# Fitting a minibinder to an MmcB family DNA repair protein

A tyrosine sits in a short loop between two strands, flanked by an arginine and an aspartate. It marks the site studied here on the target, an MmcB family DNA repair protein from Alphaproteobacteria. The binder is a helical minibinder of 75 residues.

Target sequence: MESGDVRRGVFRWLVRAGVMPLAEVSLGCGRRADVLGADTAGRLTLVEIKVSLADLRGDRKWPDYLDWCDRFFWAVPEPLAAAVVGEAFAPERTGVLVADRYDAALIRDAPWLPLSAARRKAETLRFARAAACRLAVASDPEMMAFADA

Starting binder sequence: MSEAEKMLAFVRSNGPSSAEDIEGLYNKFRRLVRVYDAFEGRFEGANARLRIESRRTALRIIEALEREAARRARQ

The predicted pose of the binder on its target:
Amino acid sequence: MESGDVRRGVFRWLVRAGVMPLAEVSLGCGRRADVLGADTAGRLTLVEIKVSLADLRGDRKWPDYLDWCDRFFWAVPEPLAAAVVGEAFAPERTGVLVADRYDAALIRDAPWLPLSAARRKAETLRFARAAACRLAVASDPEMMAFADA
Amino acid sequence: MSEAEKMLAFVRSNGPSSAEDIEGLYNKFRRLVRVYDAFEGRFEGANARLRIESRRTALRIIEALEREAARRARQ
């Protein structure tokens, strides 16, 4: 199971929930989220994808994400579900999705831990600018040379 | 429309157009039921109810897939 397969299922799940997603989104802290999505209220859902036990257990920086989203989900293929629900992954703070390329299933819901109004505004604007840039570049790939400025 | 209703509509509207598609979806939902069963007793409140409701939905989809497979086998 590749991360792109899991991401495809996560995207479908988010869109059905009214959350419009982007992959590989830079946050104000400089880290890059695997998936970030925004709903109609501007609330931000962050999803981190793990496709192997080594990947899951080796990530020691994931708590940094908790200050940059309104709620957080782990997304894993089915064989990793038991590992990610454990105490090492903050079960009272994070949710769990099991996903494949066809869909995702909610295993544990995530609590809403609201961002400050100022940070939500800034990160929602960052998200919107990222989306607009990618759309512009998809329409005109030569724009890539200007977008990094 | 609920997620279960959407999947049932997909199955019934010829979404799984081949025996391989039906078998693939069947195996996916059987795996999900095993995941939900493995977490029995692990969650409280809303998450415990979520597990029960999600498991029930998966079983309804499995039943629909079984009926469709049986229908095609009689052709």

Every verdict on binding comes from a prediction, and the structures too are computed rather than measured. Mutations are always in the binder, and each variant is built on the current lead and compared with it.

## Helices 2 and 3 and the target's strands

The starting design has no reliable pose, so K28 in helix 2 and S54 in helix 3 have no assignable contacts. Is the variant with K28->H and S54->M a tighter or a looser binder?

It is predicted to be far tighter, and becomes the current lead. H28 hydrogen-bonds to target D100 and rests against D100 and D103, while M54 only grazes target A105 and L106. The contacts suggest that histidine matters more, but neither mutation is tested alone.

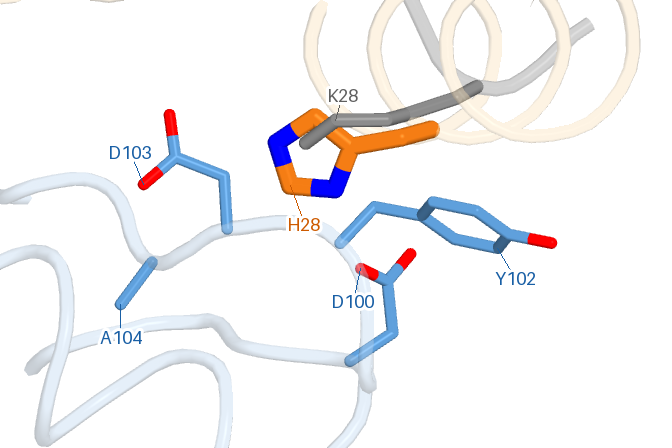
K28->H beside target D100, Y102, D103 and A104, with the old side chain gray, the new one orange and target residues blue. Only one of the repeated predictions is pictured each time, with dashes for its possible hydrogen bonds; the text counts only contacts that most of the models share.

## Helices 1 and 3

K6 in helix 1 just brushes target R16. Does K6->Y disrupt association?

Yes, severely in the model, so the lead stands. Y6 lies against target R16, but binder F10 loses target R12 and R16, and binder E3 loses target L106. Accommodating the ring may displace the rest of helix 1.

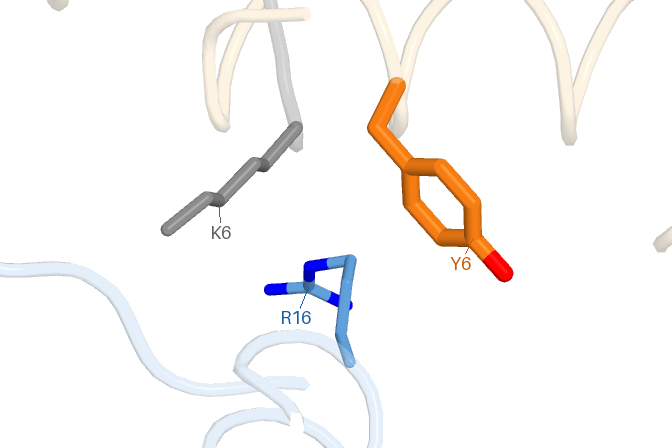
K6->Y beside target R16.

L50 in helix 3 rests on target L106. Which way does affinity move with L50->P?

Predicted affinity falls steeply, and leucine stays. P50 makes no steady contact and the pose shifts: binder R34 gains a salt bridge to target E78, while binder E3 loses its hydrogen bond to target W13. Proline lacks a backbone NH and probably distorts the helix.

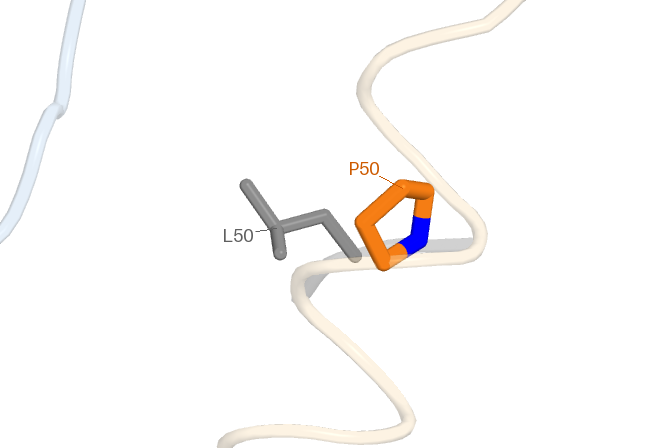
L50->P, with the old binder laid onto the new pose.

## Around the rim of the interface

G24 in helix 2 grazes target Y102, and F43, in a binder loop, sits against target I107 and R108. Suppose the binder carries G24->L and F43->T: gain, loss or no real change?

The prediction is a large loss, with no reliable pose, and neither is kept. Leucine may crowd the target's tyrosine loop, or threonine may be too small to replace the ring.

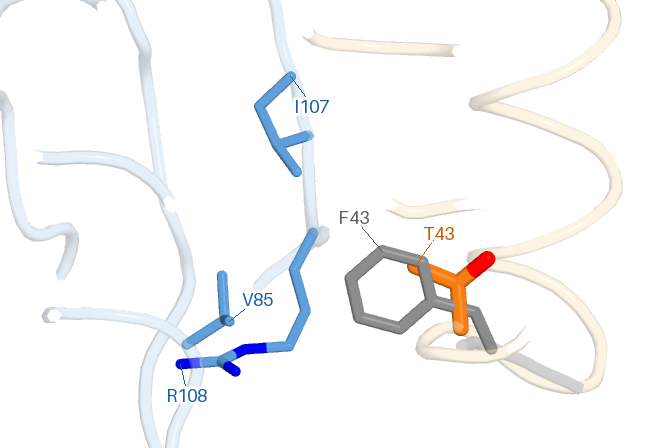
F43->T near target V85, I107 and R108.

E3 in helix 1 hydrogen-bonds to target W13 and touches L106, while binder F43 still covers target I107 and R108. Is E3->L with F43->Q favourable or unfavourable?

It is computed to be unfavourable, leaving the lead unchanged. L3 nestles against target W13, R16 and A17 without the hydrogen bond, and Q43 hardly reaches target V85 and I107. Binder K6 gains contacts as F10 loses them. Lost aromatic packing at position 43 is one plausible cost.

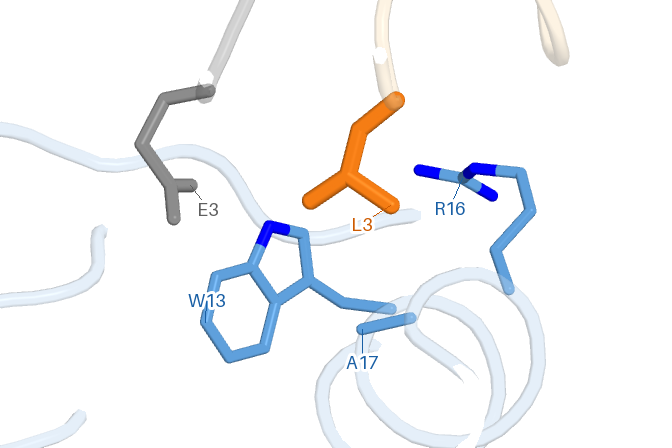
E3->L near target W13, R16 and A17, with the old binder laid onto the new pose.

M7 in helix 1 lightly touches target R16 and D103, and F29 in helix 2 skims that same D103. Do M7->E and F29->L disrupt association?

Yes, modelled association suffers greatly, no dependable pose remains, and both are dropped. Such faint contacts do not explain this; the original hydrophobic residues may support the binder's own fold.

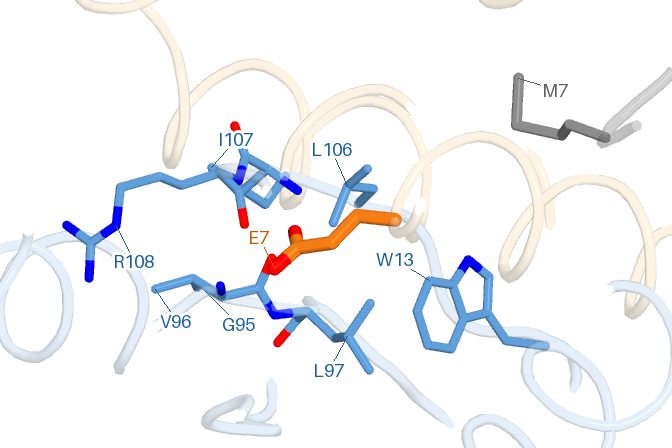
M7->E laid onto the earlier pose, with target residues including W13, L97 and L106.

D21 and G24 in helix 2 both graze target Y102. Where does affinity go with D21->F and G24->L?

It goes sharply downward in the prediction, and the lead holds. Again a variant containing L24 has no settled pose, which suggests crowding, although replacing the charged D21 could also be responsible.

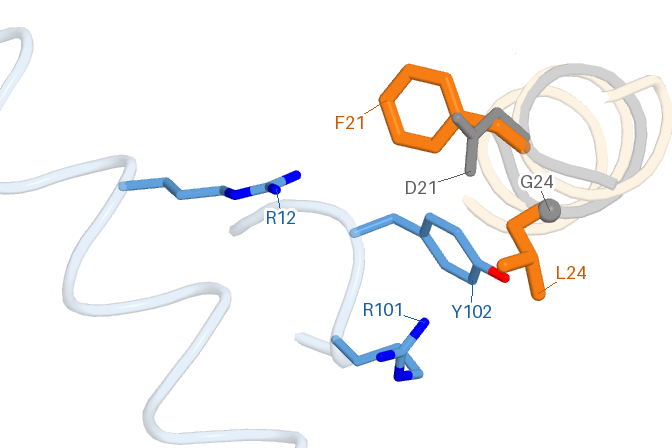
D21->F and G24->L laid onto the earlier pose, near target R12, R101 and Y102.

Binder E3 still hydrogen-bonds to target W13 and touches L106. Does E3->S bring a gain, a loss or no real change?

It brings a predicted gain, and this variant becomes the current lead. S3 fits against target W13 and R16, hydrogen-bonding to the W13 backbone and, through both its side chain and backbone, to R16. Binder K6 and M7 also close onto target R16, though binder F10 loses contacts. A small polar residue probably lets this end of helix 1 sit closer.

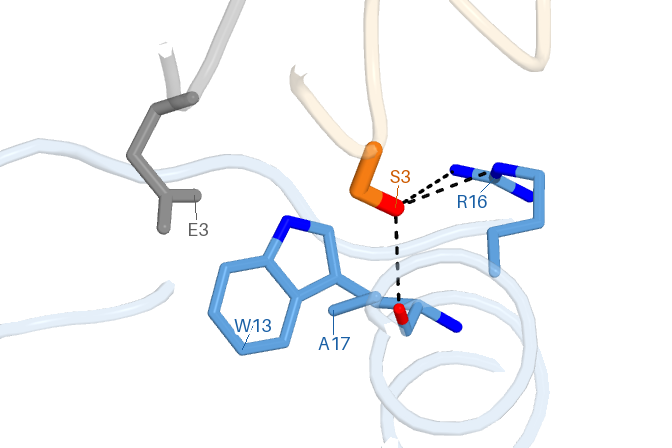
E3->S near target W13, R16 and A17, with the old binder laid onto the new pose.

## Along helix 2

Binder G24 skims target Y102, while binder F39 sits among target A81, A82, V85 and I107. Are G24->Y and F39->W favourable together?

They are strongly unfavourable in the model, which finds no reliable pose, and neither carries forward. Both add bulk: tryptophan may overfill the hydrophobic patch, or tyrosine may collide with the target loop.

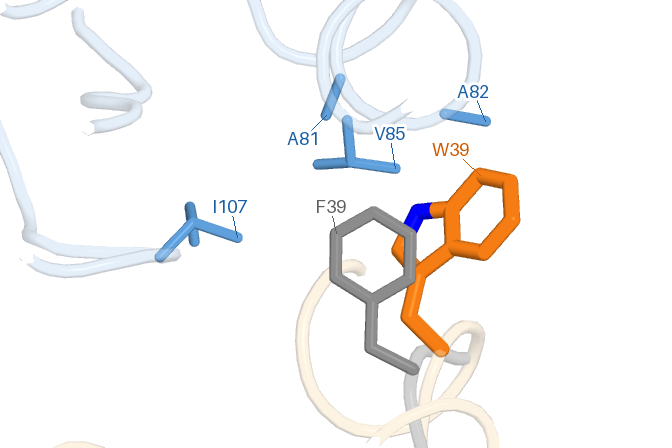
F39->W laid onto the earlier pose, near target A81, A82, V85 and I107.

Binder L25 leans on target Y102, and binder Y36 touches target I107 and hydrogen-bonds to the L106 backbone. Is binding tighter or looser with L25->K and Y36->F?

It is predicted to be much looser, with no settled pose, so the lead remains. Phenylalanine lacks the hydroxyl that can bond to the strand, and lysine puts a charge in a hydrophobic contact. Either could explain the loss.

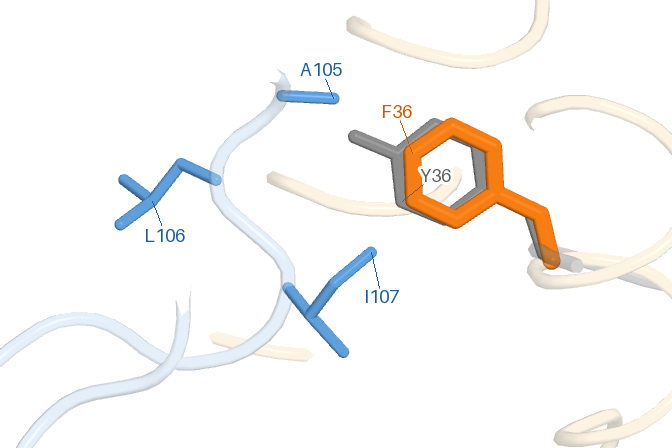
Y36->F beside target A105, L106 and I107.

## The start of helix 1

Binder S3 hydrogen-bonds to target W13 and R16, and binder K6 lies along that arginine and bonds to its backbone. Do S3->Y and K6->D disrupt association?

Yes, computed association is far weaker, and both are discarded. Y3 touches target W13 and R16 and hydrogen-bonds to D103 and the A104 backbone, but D6 scarcely reaches target R16. Despite its complementary charge, aspartate may be too short, or tyrosine may hold the helix away.

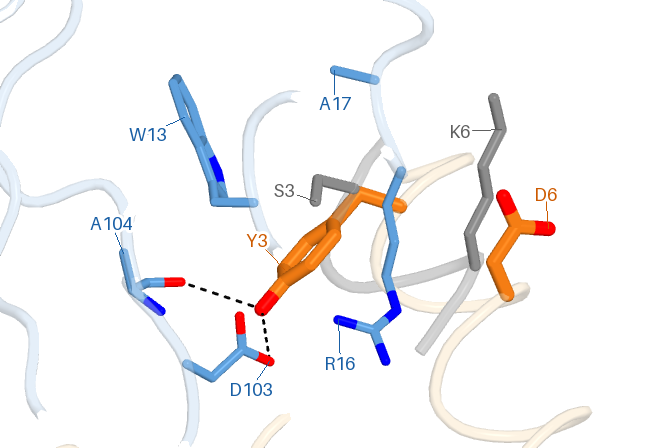
S3->Y and K6->D near target W13, R16, A17, D103 and A104.

## The strand face and its borders

Binder H28 hydrogen-bonds to target D100 and touches D103 and A104. One helical turn along, L32 rests on target A105. Which way does affinity move with H28->F and L32->I?

Predicted affinity moves upward, making this the current lead. F28 gives up the hydrogen bond but spreads across target V98, A99, D100, D103, A104 and A105, and I32 reaches target V98 as well as A105. Binder E20 gains a hydrogen bond to target Y102. Broader nonpolar coverage seems to outweigh the lost bond, though the credit belongs to the pair.

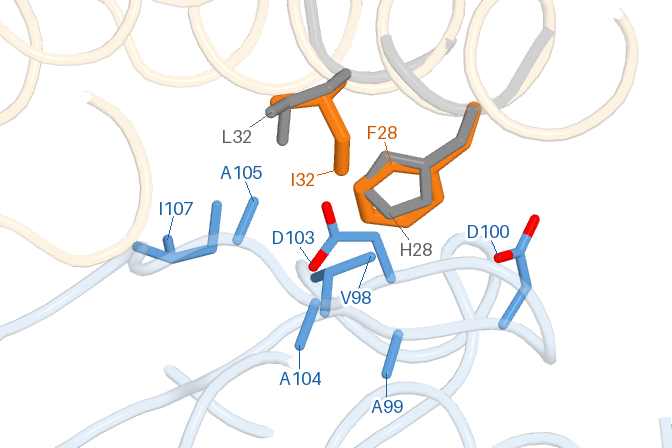
H28->F and L32->I with target residues including V98, D100, D103 and A105.

Binder K6 bonds to the backbone of target R16, and binder F28 spans the target's strands. Does K6->Y with F28->H give a gain or a loss?

The model gives a loss, and the lead is retained. Y6 touches target R16 without the backbone bond, while H28 regains its bond to target D100 but gives up V98, A99 and A105. Since K6->Y alone hurts an earlier lead, the loss cannot be pinned on histidine.

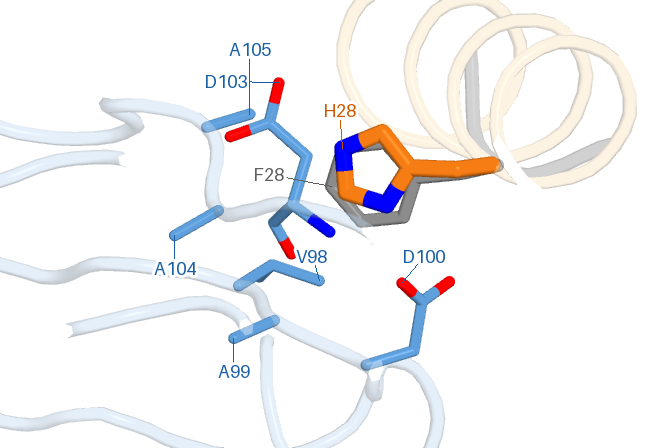
F28->H beside target V98, A99, D100, D103, A104 and A105.

R31 and V35 in helix 2 both touch target E78, and R31 forms a salt bridge with target D100. Is R31->H with V35->K favourable or unfavourable?

It is predicted to be highly unfavourable, leaves no dependable pose, and is set aside. Histidine, shorter and mostly neutral, probably cannot keep the salt bridge, and lysine may fit poorly where compact valine sits.

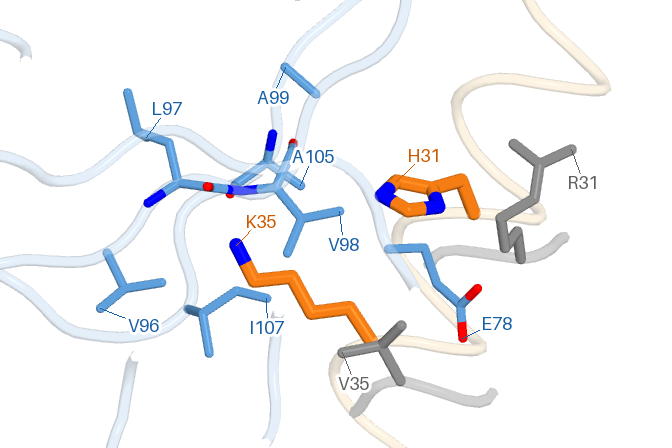
R31->H and V35->K laid onto the earlier pose, with target residues including E78, V98 and I107.

## The tyrosine loop and its surroundings

E20 in helix 2 forms a salt bridge with target R101 and hydrogen-bonds to Y102, while binder F28 covers the adjoining strands. Is the variant with E20->V and F28->N tighter or looser?

It is computed to be far looser, and is not kept. V20 has no steady contact. N28 bonds to target D100 and touches Y102 but covers much less of the strands, and binder D21 loses a salt bridge to target R12. Lost charge pairing and lost packing may both contribute.

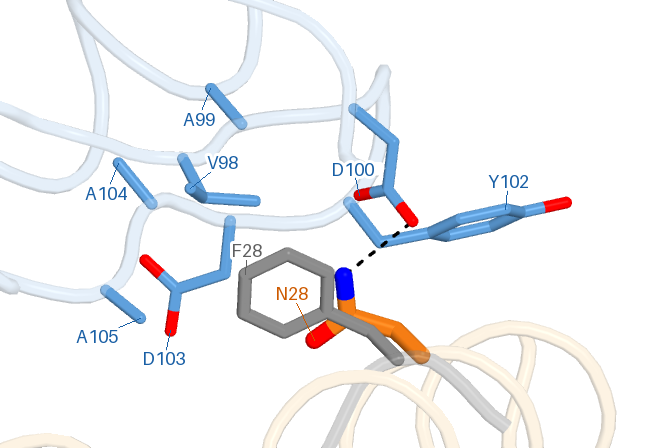
F28->N with target residues including V98, D100, Y102 and A105.

Binder S3 hydrogen-bonds to target W13 and R16, and binder G24 brushes target Y102. Do S3->Q and G24->W disrupt association?

Yes, predicted association weakens, and the lead stays. Q3 keeps bonds to target W13 and R16 but loses the one from its own backbone. W24 lies against target Y102, while binder E20 loses that tyrosine and binder D21 loses target R12. The new ring may displace more useful contacts than it supplies.

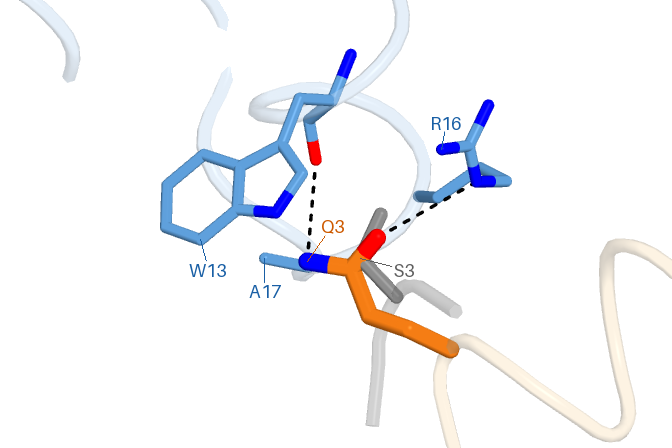
S3->Q beside target W13, R16 and A17.

## The whole interface

The best design carries E3->S, K28->F, L32->I and S54->M, and is predicted to bind far better than the start, in a well-defined pose.

Final binder sequence: MSSAEKMLAFVRSNGPSSAEDIEGLYNFFRRIVRVYDAFEGRFEGANARLRIEMRRTALRIIEALEREAARRARQ

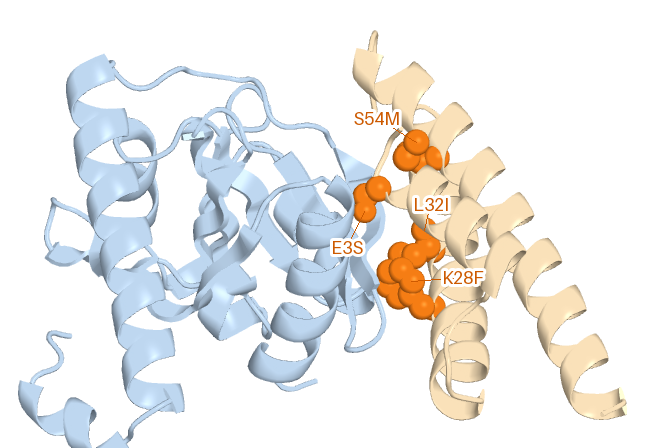
The final complex, with the target pale blue, the binder pale orange and side chains that differ from the start as orange spheres.

The predictions favour a binder whose helix 2 covers the target's strands with nonpolar side chains such as F28 and I32, while Y36 bonds to the target backbone. Binder L25 meets target Y102, and binder F39, F43 and L50 extend the packing around target V85, L106 and I107. Charge pairs border this surface: binder E20, D21 and R31 meet target R101, R12 and D100, respectively. In helix 1, the models prefer a small polar residue at position 3 and lysine at position 6, both engaging target R16.

They disfavour tyrosine at position 6 and proline at position 50. On the less certain evidence of paired mutations, they also argue against bulk at position 24, polar replacements for F43, and removal of the bordering charges.